Mutating a minibinder against an archaeal HEPN domain protein

The target was a HEPN domain-containing protein from Archaea.

Target sequence: MDIEECYSKGFIRKTSIDKELMKSLVKMSESKIIAINSAKIDEITISAYVSMAYDALREILEAICIGKGYKVTSHQCIGELLKTITLNFEYVEFDRMRYIRNGINYYGKEIDLEQGKELLQKILALRVKIKERELKN

Starting binder sequence: MSARARRRAELAEQIMRFLRERLGIDDIDFLDDPEPFLAFLREQARRATDPDDAAWFRERVRNVLR

Predicted starting complex, target first:
């Protein structure tokens, strides 16, 4: 779905900047990071923590959108919007992470422990990089 | 591929077919109204004769609602 479809279907709406919602999303994201950092990660739990790490990333991306005056209700449309309104957004990387997370959540796909650990670290690193670049302090 | 993994791939295909054929979408993030999808998942959980399949569909319901 391209950016024009995202608007026409109502997945992207221009809105006033809601600083309190931005702060709430960042707090939700940080809470998930704390949980991941204290987790015992094994073959049983890896898929849940990959999904949680993705959600922590998505919350940062949503906060960025809100800070730029957009409310976005589709994960795919978050990627389309950020590709359009920010420089050097890691669209391909994000879109692949979104696809894998949907496989886990909606199609019950399991992820190999070592591949899952690698993906988990990539998601966490991408979250830090984008947060520092776009949400300075 | 294990028998469990093969069975779950079959169940996942049922979900993907429903989204494509009944809802006209090929990506779950294009879904604007979750209720038809939830109804489908709940019905599959109800009809399942294997308790593991029923639990698997119920987990999908929880993930949509989350």
């Amino acid at each position: 779905m391209d950016i024009e479809e995202c608007y026409s279907k109502g997945f992207i709406r221009k809105t006033s900047i809601d600083k309190e919602l931005m702060k709430s999303l960042v707090k939700m994201s940080e809470s998930k990071i704390i949980a991941i950092n204290s987790a015992k990660i094994d073959e049983i739990t890896i898929s849940a923590y990959v999904s949680m790490a993705y959600d922590a990333l998505r919350e940062i991306l949503e906060a960025i959108c809100i800070g730029k005056g957009y409310k976005v209700t589709s994960h795919q449309c978050i990627g389309e919007l950020l590709k359009t309104i920010t420089l050097n957004f890691e669209y391909v990387e994000f879109d692949r992470m979104r696809y894998i997370r949907n496989g886990i959540n909606y199609y019950g796909k399991e992820i190999d422990l070592e591949q899952g650990k690698e993906l988990l670290q990539k998601i966490l690193a991408l979250r830090v990089k984008i947060k520092e670049r776009e949400l300075k302090n | 591929m294990s028998a469990r993994a093969r069975r779950r791939a079959e169940l996942a295909e049922q979900i993907m077919r429903f989204l494509r054929e009944r809802l006209g979408i090929d990506d779950i993030d294009f879904l604007d109204d979750p209720e038809p999808f939830l109804a489908f998942l709940r019905e599959q959980a109800r009809r399942a004769t294997d308790p593991d399949d029923a639990a698997w569909f119920r987990e999908r319901v929880r993930n949509v609602l989350r």

Nothing was measured in a lab, so every structure and every effect on binding described here is a computed prediction.

Under the first pair of mutations, I28L/L31F, predicted affinity fell far below that of the parent, our best design so far, which at this point was the starting binder. Both positions lay in a binder loop. Ile28 had rested against the target's Asn102 and Tyr106, while Leu31 only grazed its Phe11. The variant could not be placed reliably on the target. Moving the branch point of side chain 28 may have spoiled a close fit, or the new ring at 31 may have crowded the loop.

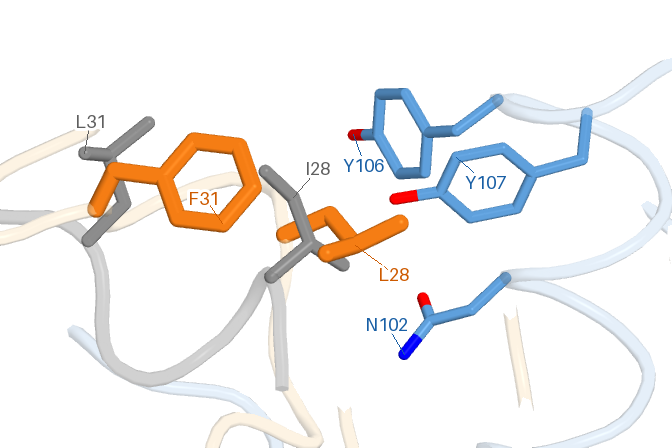
I28L/L31F near target Asn102, Tyr106 and Tyr107, with old side chains in gray, new ones in orange and target residues in blue. Dashes in these pictures mark polar contacts in a single prediction; only those that persist from model to model count as bonds in the text.

The effect of F30D/R47T on predicted affinity was detrimental. In the binder's loop, Phe30 had leaned on the target's Met1 and Gln76, whereas Arg47, in helix 2, had no lasting contact. The variant's binding mode was uncertain. Putting a charge where a ring had met methionine was one plausible cost, but threonine also suits a helix less well than arginine does.

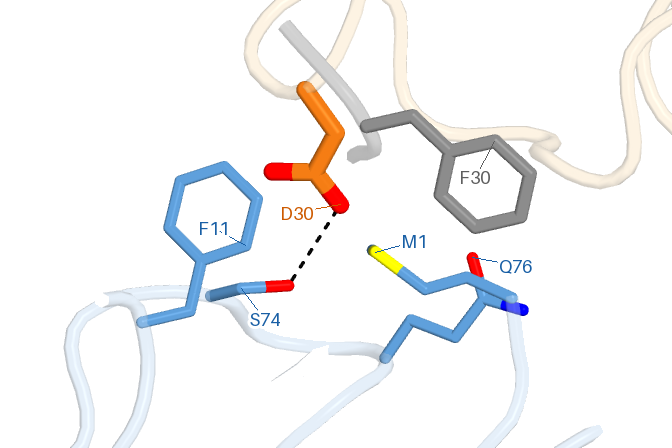
F30D with target Met1, Phe11, Ser74 and Gln76.

Let's talk about A12R/I28L. It badly hurt predicted binding. Ala12, in the binder's first helix, had sat against target Tyr107, where a long arginine might not fit. No dependable arrangement of the complex emerged to test that idea. Leucine at binder position 28 had now appeared in two poor variants, which cast suspicion on it without isolating it.

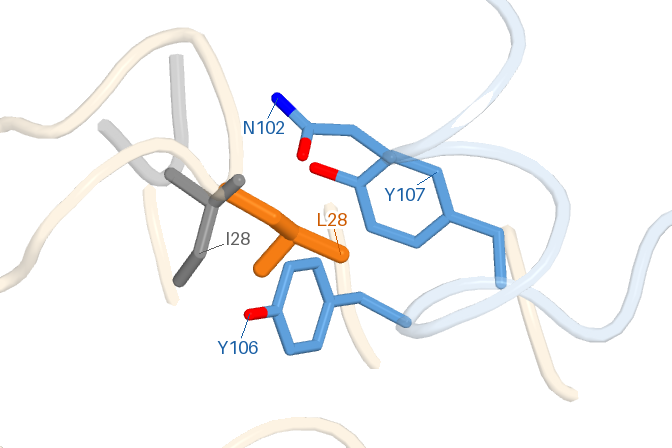
I28L laid onto the parent's pose, beside target Asn102, Tyr106 and Tyr107.

When W56F was applied to the binder, predicted binding rose sharply, and this variant became the parent. Trp56, in helix 3, had touched target Tyr107 and Gly108, and the smaller phenylalanine kept only Gly108. Elsewhere, binder Ile28 gained a backbone hydrogen bond to target Tyr107, and binder Asn63 settled against target Tyr106. The binder's Asp29 let go of the target's Ser74 and His75, and its Asp32 left target Phe11. Because the mutation came alone, it earned the credit. Perhaps the smaller ring let the binder sit more comfortably around the target's tyrosines.

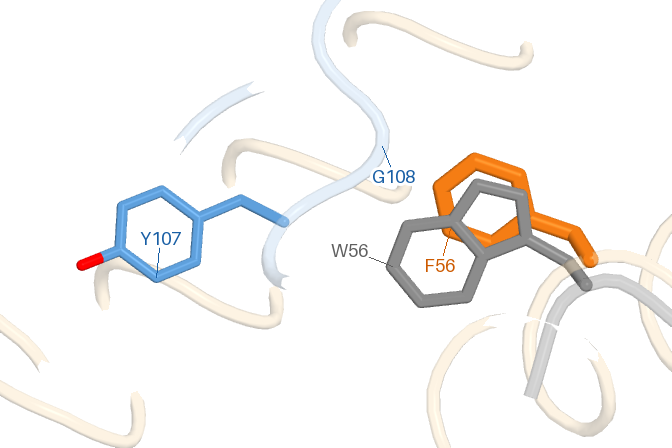
W56F beside target Tyr107 and Gly108.

Under A12I/D29N, modelled affinity dropped steeply from that of the new parent. Binder Ala12 had nestled against target Tyr107 and Lys109, and in the binder's loop Asp29 had formed a salt bridge with target Arg98 and a hydrogen bond with Asn102. The variant had no trustworthy placement. Asparagine can hydrogen bond but lacks the charge for a salt bridge, and isoleucine needs much more room than alanine, so either could have been responsible.

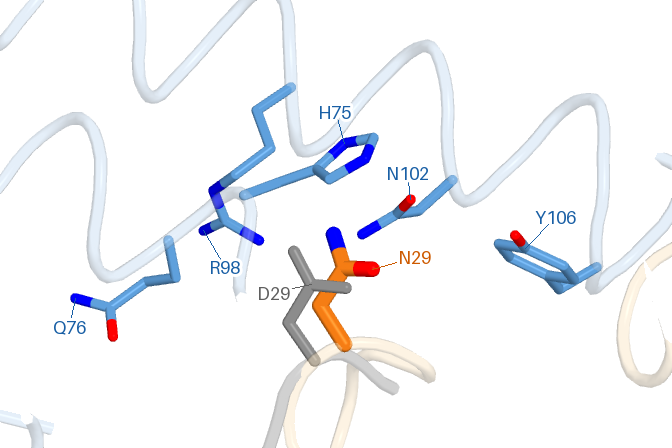
D29N superimposed on the parent's pose, with target His75, Gln76, Arg98, Asn102 and Tyr106.

The expected effect of I28L/R60K on affinity was strongly detrimental. Binder Ile28 had fitted among target Asn102, Tyr106 and Tyr107. From helix 3, binder Arg60 had hydrogen bonded to the backbone of target Asn105 and lain along Tyr106, Tyr107 and Gly108. Lysine keeps the charge but lacks arginine's flat, hydrogen-bonding guanidinium group. That may have mattered, although the new contacts were unresolved, and I28L was again a suspect.

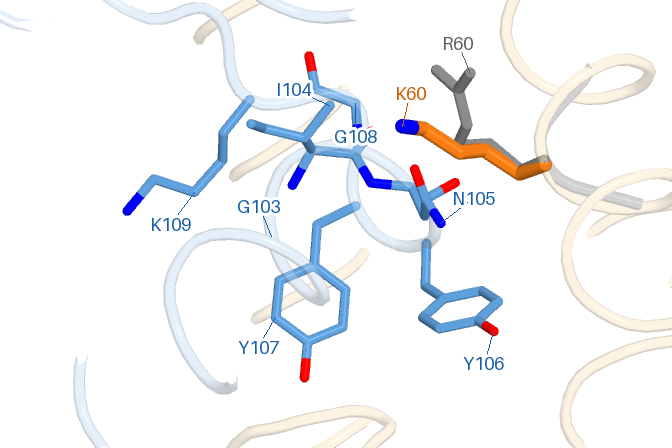
R60K laid onto the parent's pose, along the target stretch from Gly103 to Lys109.

Now consider R4E/I15M, both in helix 1. The pair greatly weakened predicted binding. Binder Arg4 had made a salt bridge with target Glu110, and binder Ile15 had pressed on target Tyr107. With no convincing structure for the variant, we can only reason from chemistry: glutamate could turn attraction into repulsion, and flexible methionine might support the tyrosine ring less firmly.

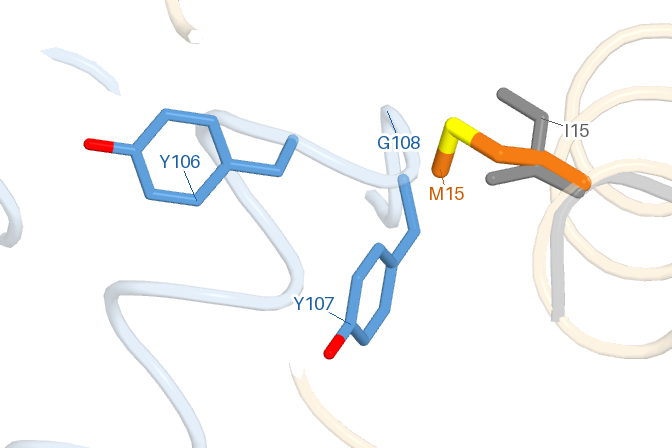
I15M overlaid on the parent's pose, near target Tyr106, Tyr107 and Gly108.

When D27R/D29E was introduced into the binder's loop, computed binding went down a long way. Both aspartates had paired with target Arg98. The new Arg27 stayed against target Tyr99 and found a salt bridge with Asp95, but it also brought a positive charge close to Arg98. Binder Glu29 kept its bridge to Arg98 while losing the hydrogen bond to target Asn102, and binder Phe30 came away from target Met1 and Gln76. Charge repulsion, the longer acid, or both probably disturbed the loop.

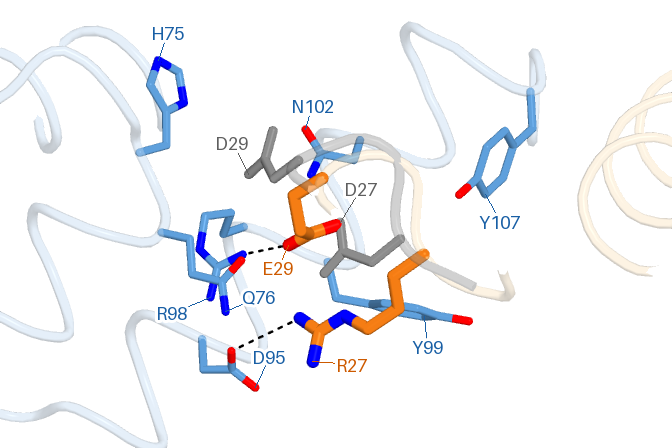
D27R/D29E among target residues including Asp95, Arg98, Tyr99 and Asn102.

Under R8N/R60N, predicted affinity fell heavily. Binder Arg8, in helix 1, had formed a salt bridge with target Glu110, while binder Arg60 had followed the target from Asn105 to Gly108. Where this variant would sit was unclear. Asparagine is short and neutral, so it seemed a poor substitute in either role, though the two mutations could not be judged separately.

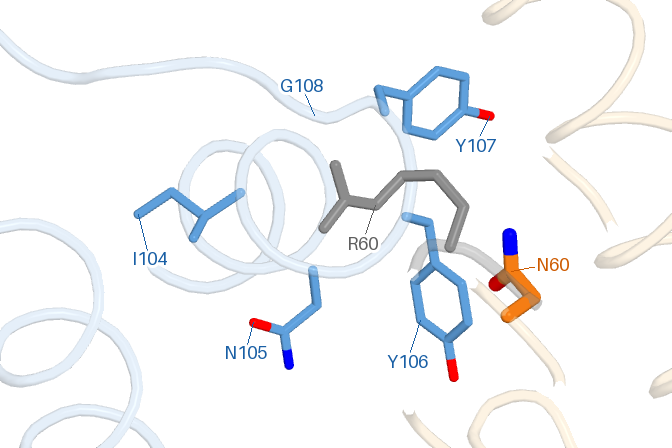
R60N alongside the target segment from Ile104 to Gly108.

The effect of M16R/F30S on predicted affinity was strongly beneficial, and both mutations joined W56F in the parent. In helix 1, Arg16 lay against target Tyr107, as methionine had. In the loop, Ser30 only brushed target Met1, Phe11 and Gln76, giving up phenylalanine's packing. Binder Asp29 recovered its backbone hydrogen bond to target Ser74, and binder Arg8 added a hydrogen bond to the backbone of target Gly108 and packing against Glu110. Meanwhile, binder Ile28 lost its hydrogen bond to target Tyr107, and binder Arg60 drew away from Tyr107 and Gly108. Arginine may have offered the tyrosine a cation–pi attraction, and serine may have let the loop settle, but neither was tested alone.

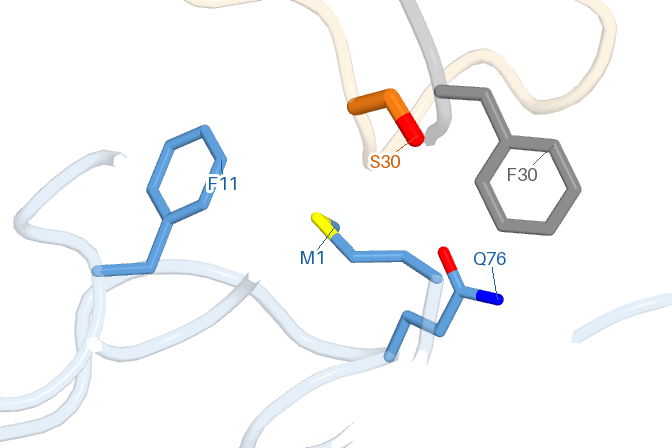
F30S with target Met1, Phe11 and Gln76.

Let's turn to D32A. It left predicted binding about the same and was not carried forward. This aspartate in the binder's loop had scarcely reached target Phe11, whereas alanine packed against the ring. A methyl group suits such a neighbor, but the extra contact apparently added little.

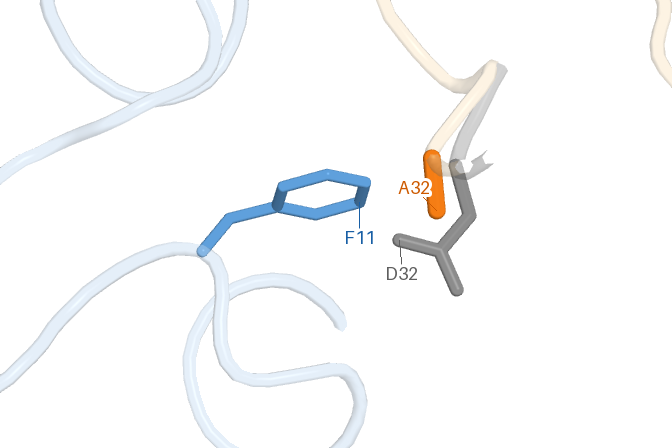
D32A next to target Phe11.

When R4S/R16T was applied to the parent, predicted binding went down. Both mutations shortened side chains on binder helix 1. Ser4 lost the salt bridge to target Glu110, and Thr16 hardly reached target Tyr107. Binder Arg60 regained its contacts with target Tyr107 and Gly108, and binder Asp32 met target Phe11, but this evidently did not compensate. Losing either arginine could explain the decline.

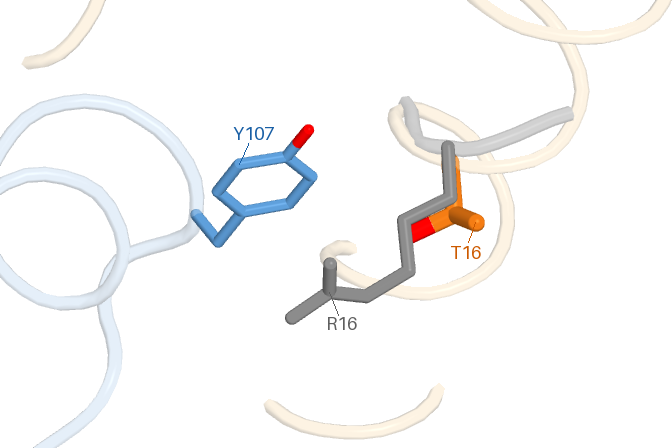
R16T beside target Tyr107.

Under N63R/V64G, in binder helix 3, modelled affinity declined. Asn63 had hydrogen bonded to the backbone of target Asn105. Arginine still touched that residue and hydrogen bonded to it, but no longer to its backbone. Gly64 gave up most of valine's contact with target Tyr106, although binder Leu65 now met that ring, and the binder's Arg8 and Asp32 gained packing on target Gly108 and Phe11, respectively. The cost may have come from the altered hydrogen bond, the missing valine or glycine's tendency to loosen a helix.

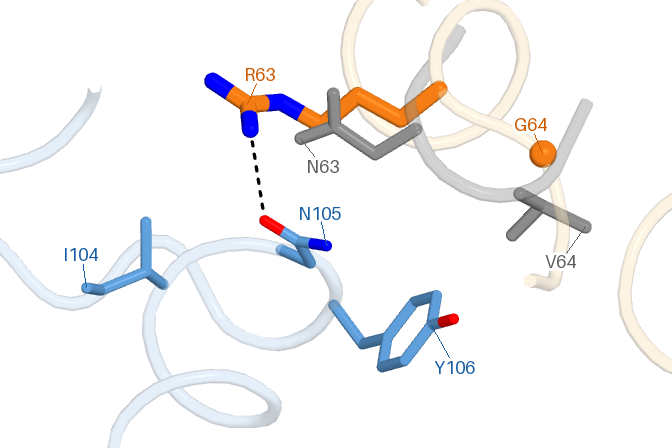
N63R/V64G with target Ile104, Asn105 and Tyr106.

The computed effect of R8M on affinity was severely detrimental. From helix 1, binder Arg8 had lain against target Glu110, formed a salt bridge with it and donated a hydrogen bond to the backbone of target Gly108. Methionine made no consistent contact with the target. Since it is fairly long but has neither a charge nor a side-chain donor, this single mutation suggested that arginine's polar tip was what mattered.

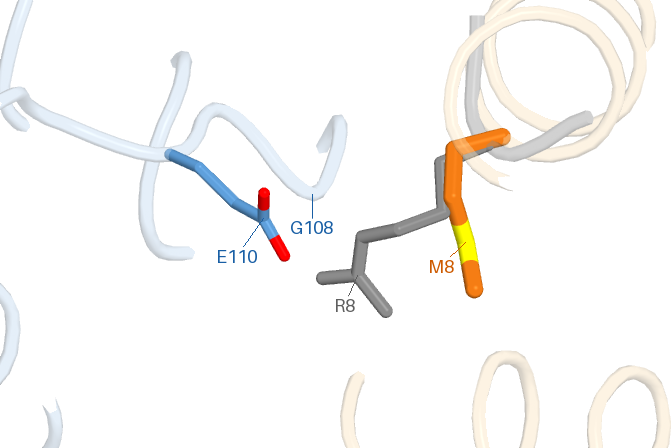
R8M near target Gly108 and Glu110.

Let's look at R8L/D27E. It did great harm to predicted binding. Binder Leu8 only skimmed target Glu110, with none of arginine's polar interactions. In the loop, Glu27 preserved the salt bridge to target Arg98. Binder Asp29 gained packing on target Gln76 and a hydrogen bond to its backbone, and binder Asp32 reached target Phe11. Given the result for R8M, losing Arg8 was the likelier cause, though the longer acid at 27 was not cleared.

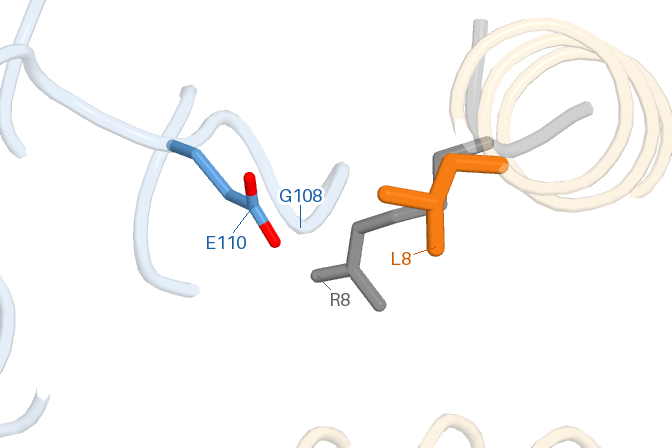
R8L near target Gly108 and Glu110.

When R16L was made in binder helix 1, expected binding dropped sharply. Leucine still lay against target Tyr107, binder Ile28 gained contact with that ring, and binder Arg60 returned to both it and target Gly108. The contacts alone did not explain the loss. Designs with methionine, threonine or leucine at 16 all trailed the parent with arginine, which would fit a preference for a positive charge beside the tyrosine, but only leucine was compared in isolation.

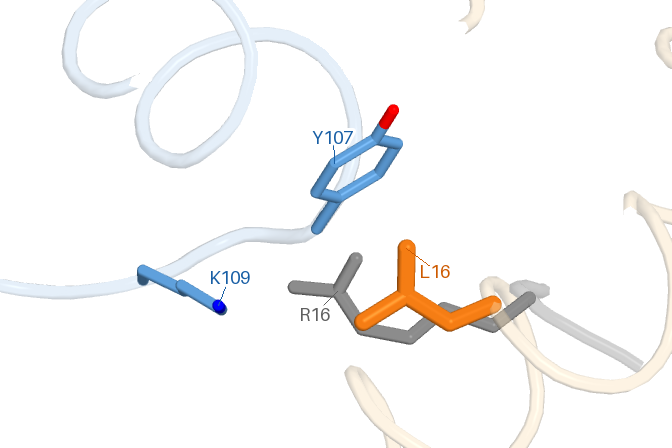
R16L with target Tyr107 and Lys109.

The best design overall therefore carried M16R/F30S/W56F. Its interface was modelled with confidence, and it was predicted to bind far better than the starting binder.

Final binder sequence: MSARARRRAELAEQIRRFLRERLGIDDIDSLDDPEPFLAFLREQARRATDPDDAAFFRERVRNVLR

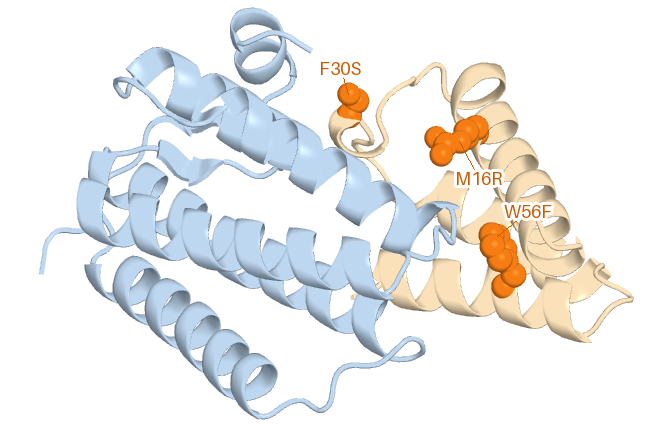
The whole final complex, with the target in pale blue, the binder in pale orange and the M16R/F30S/W56F side chains as orange spheres.

So what did this target want from a binder? The predictions favored close packing around its Tyr106 and Tyr107. The binder's Ala12, Ile15, Arg16, Leu19 and Phe56 surrounded Tyr107, while its Ile28, Arg60 and Val64 met Tyr106. The clearest preferences came from single mutations: phenylalanine over tryptophan at 56, arginine over leucine at 16, and arginine over methionine at 8, where it reached target Gly108 and Glu110.

Around that center, the predictions favored matching charges, with binder Arg4 also facing target Glu110, and binder Asp27 and Asp29 facing target Arg98. They also favored keeping binder Arg60 and Asn63, which hydrogen bonded to the backbone of target Asn105. A small serine was acceptable at binder position 30, and position 32 took aspartate or alanine about equally.

The main thing to avoid, by these predictions, was trading the binder's Arg8 or Arg16 for a hydrophobic side chain. Paired mutations gave less certain warnings against bulk at 12, leucine at 28, reversed or missing charges at 4, 27 and 29, shorter side chains at 60, and glycine at 64.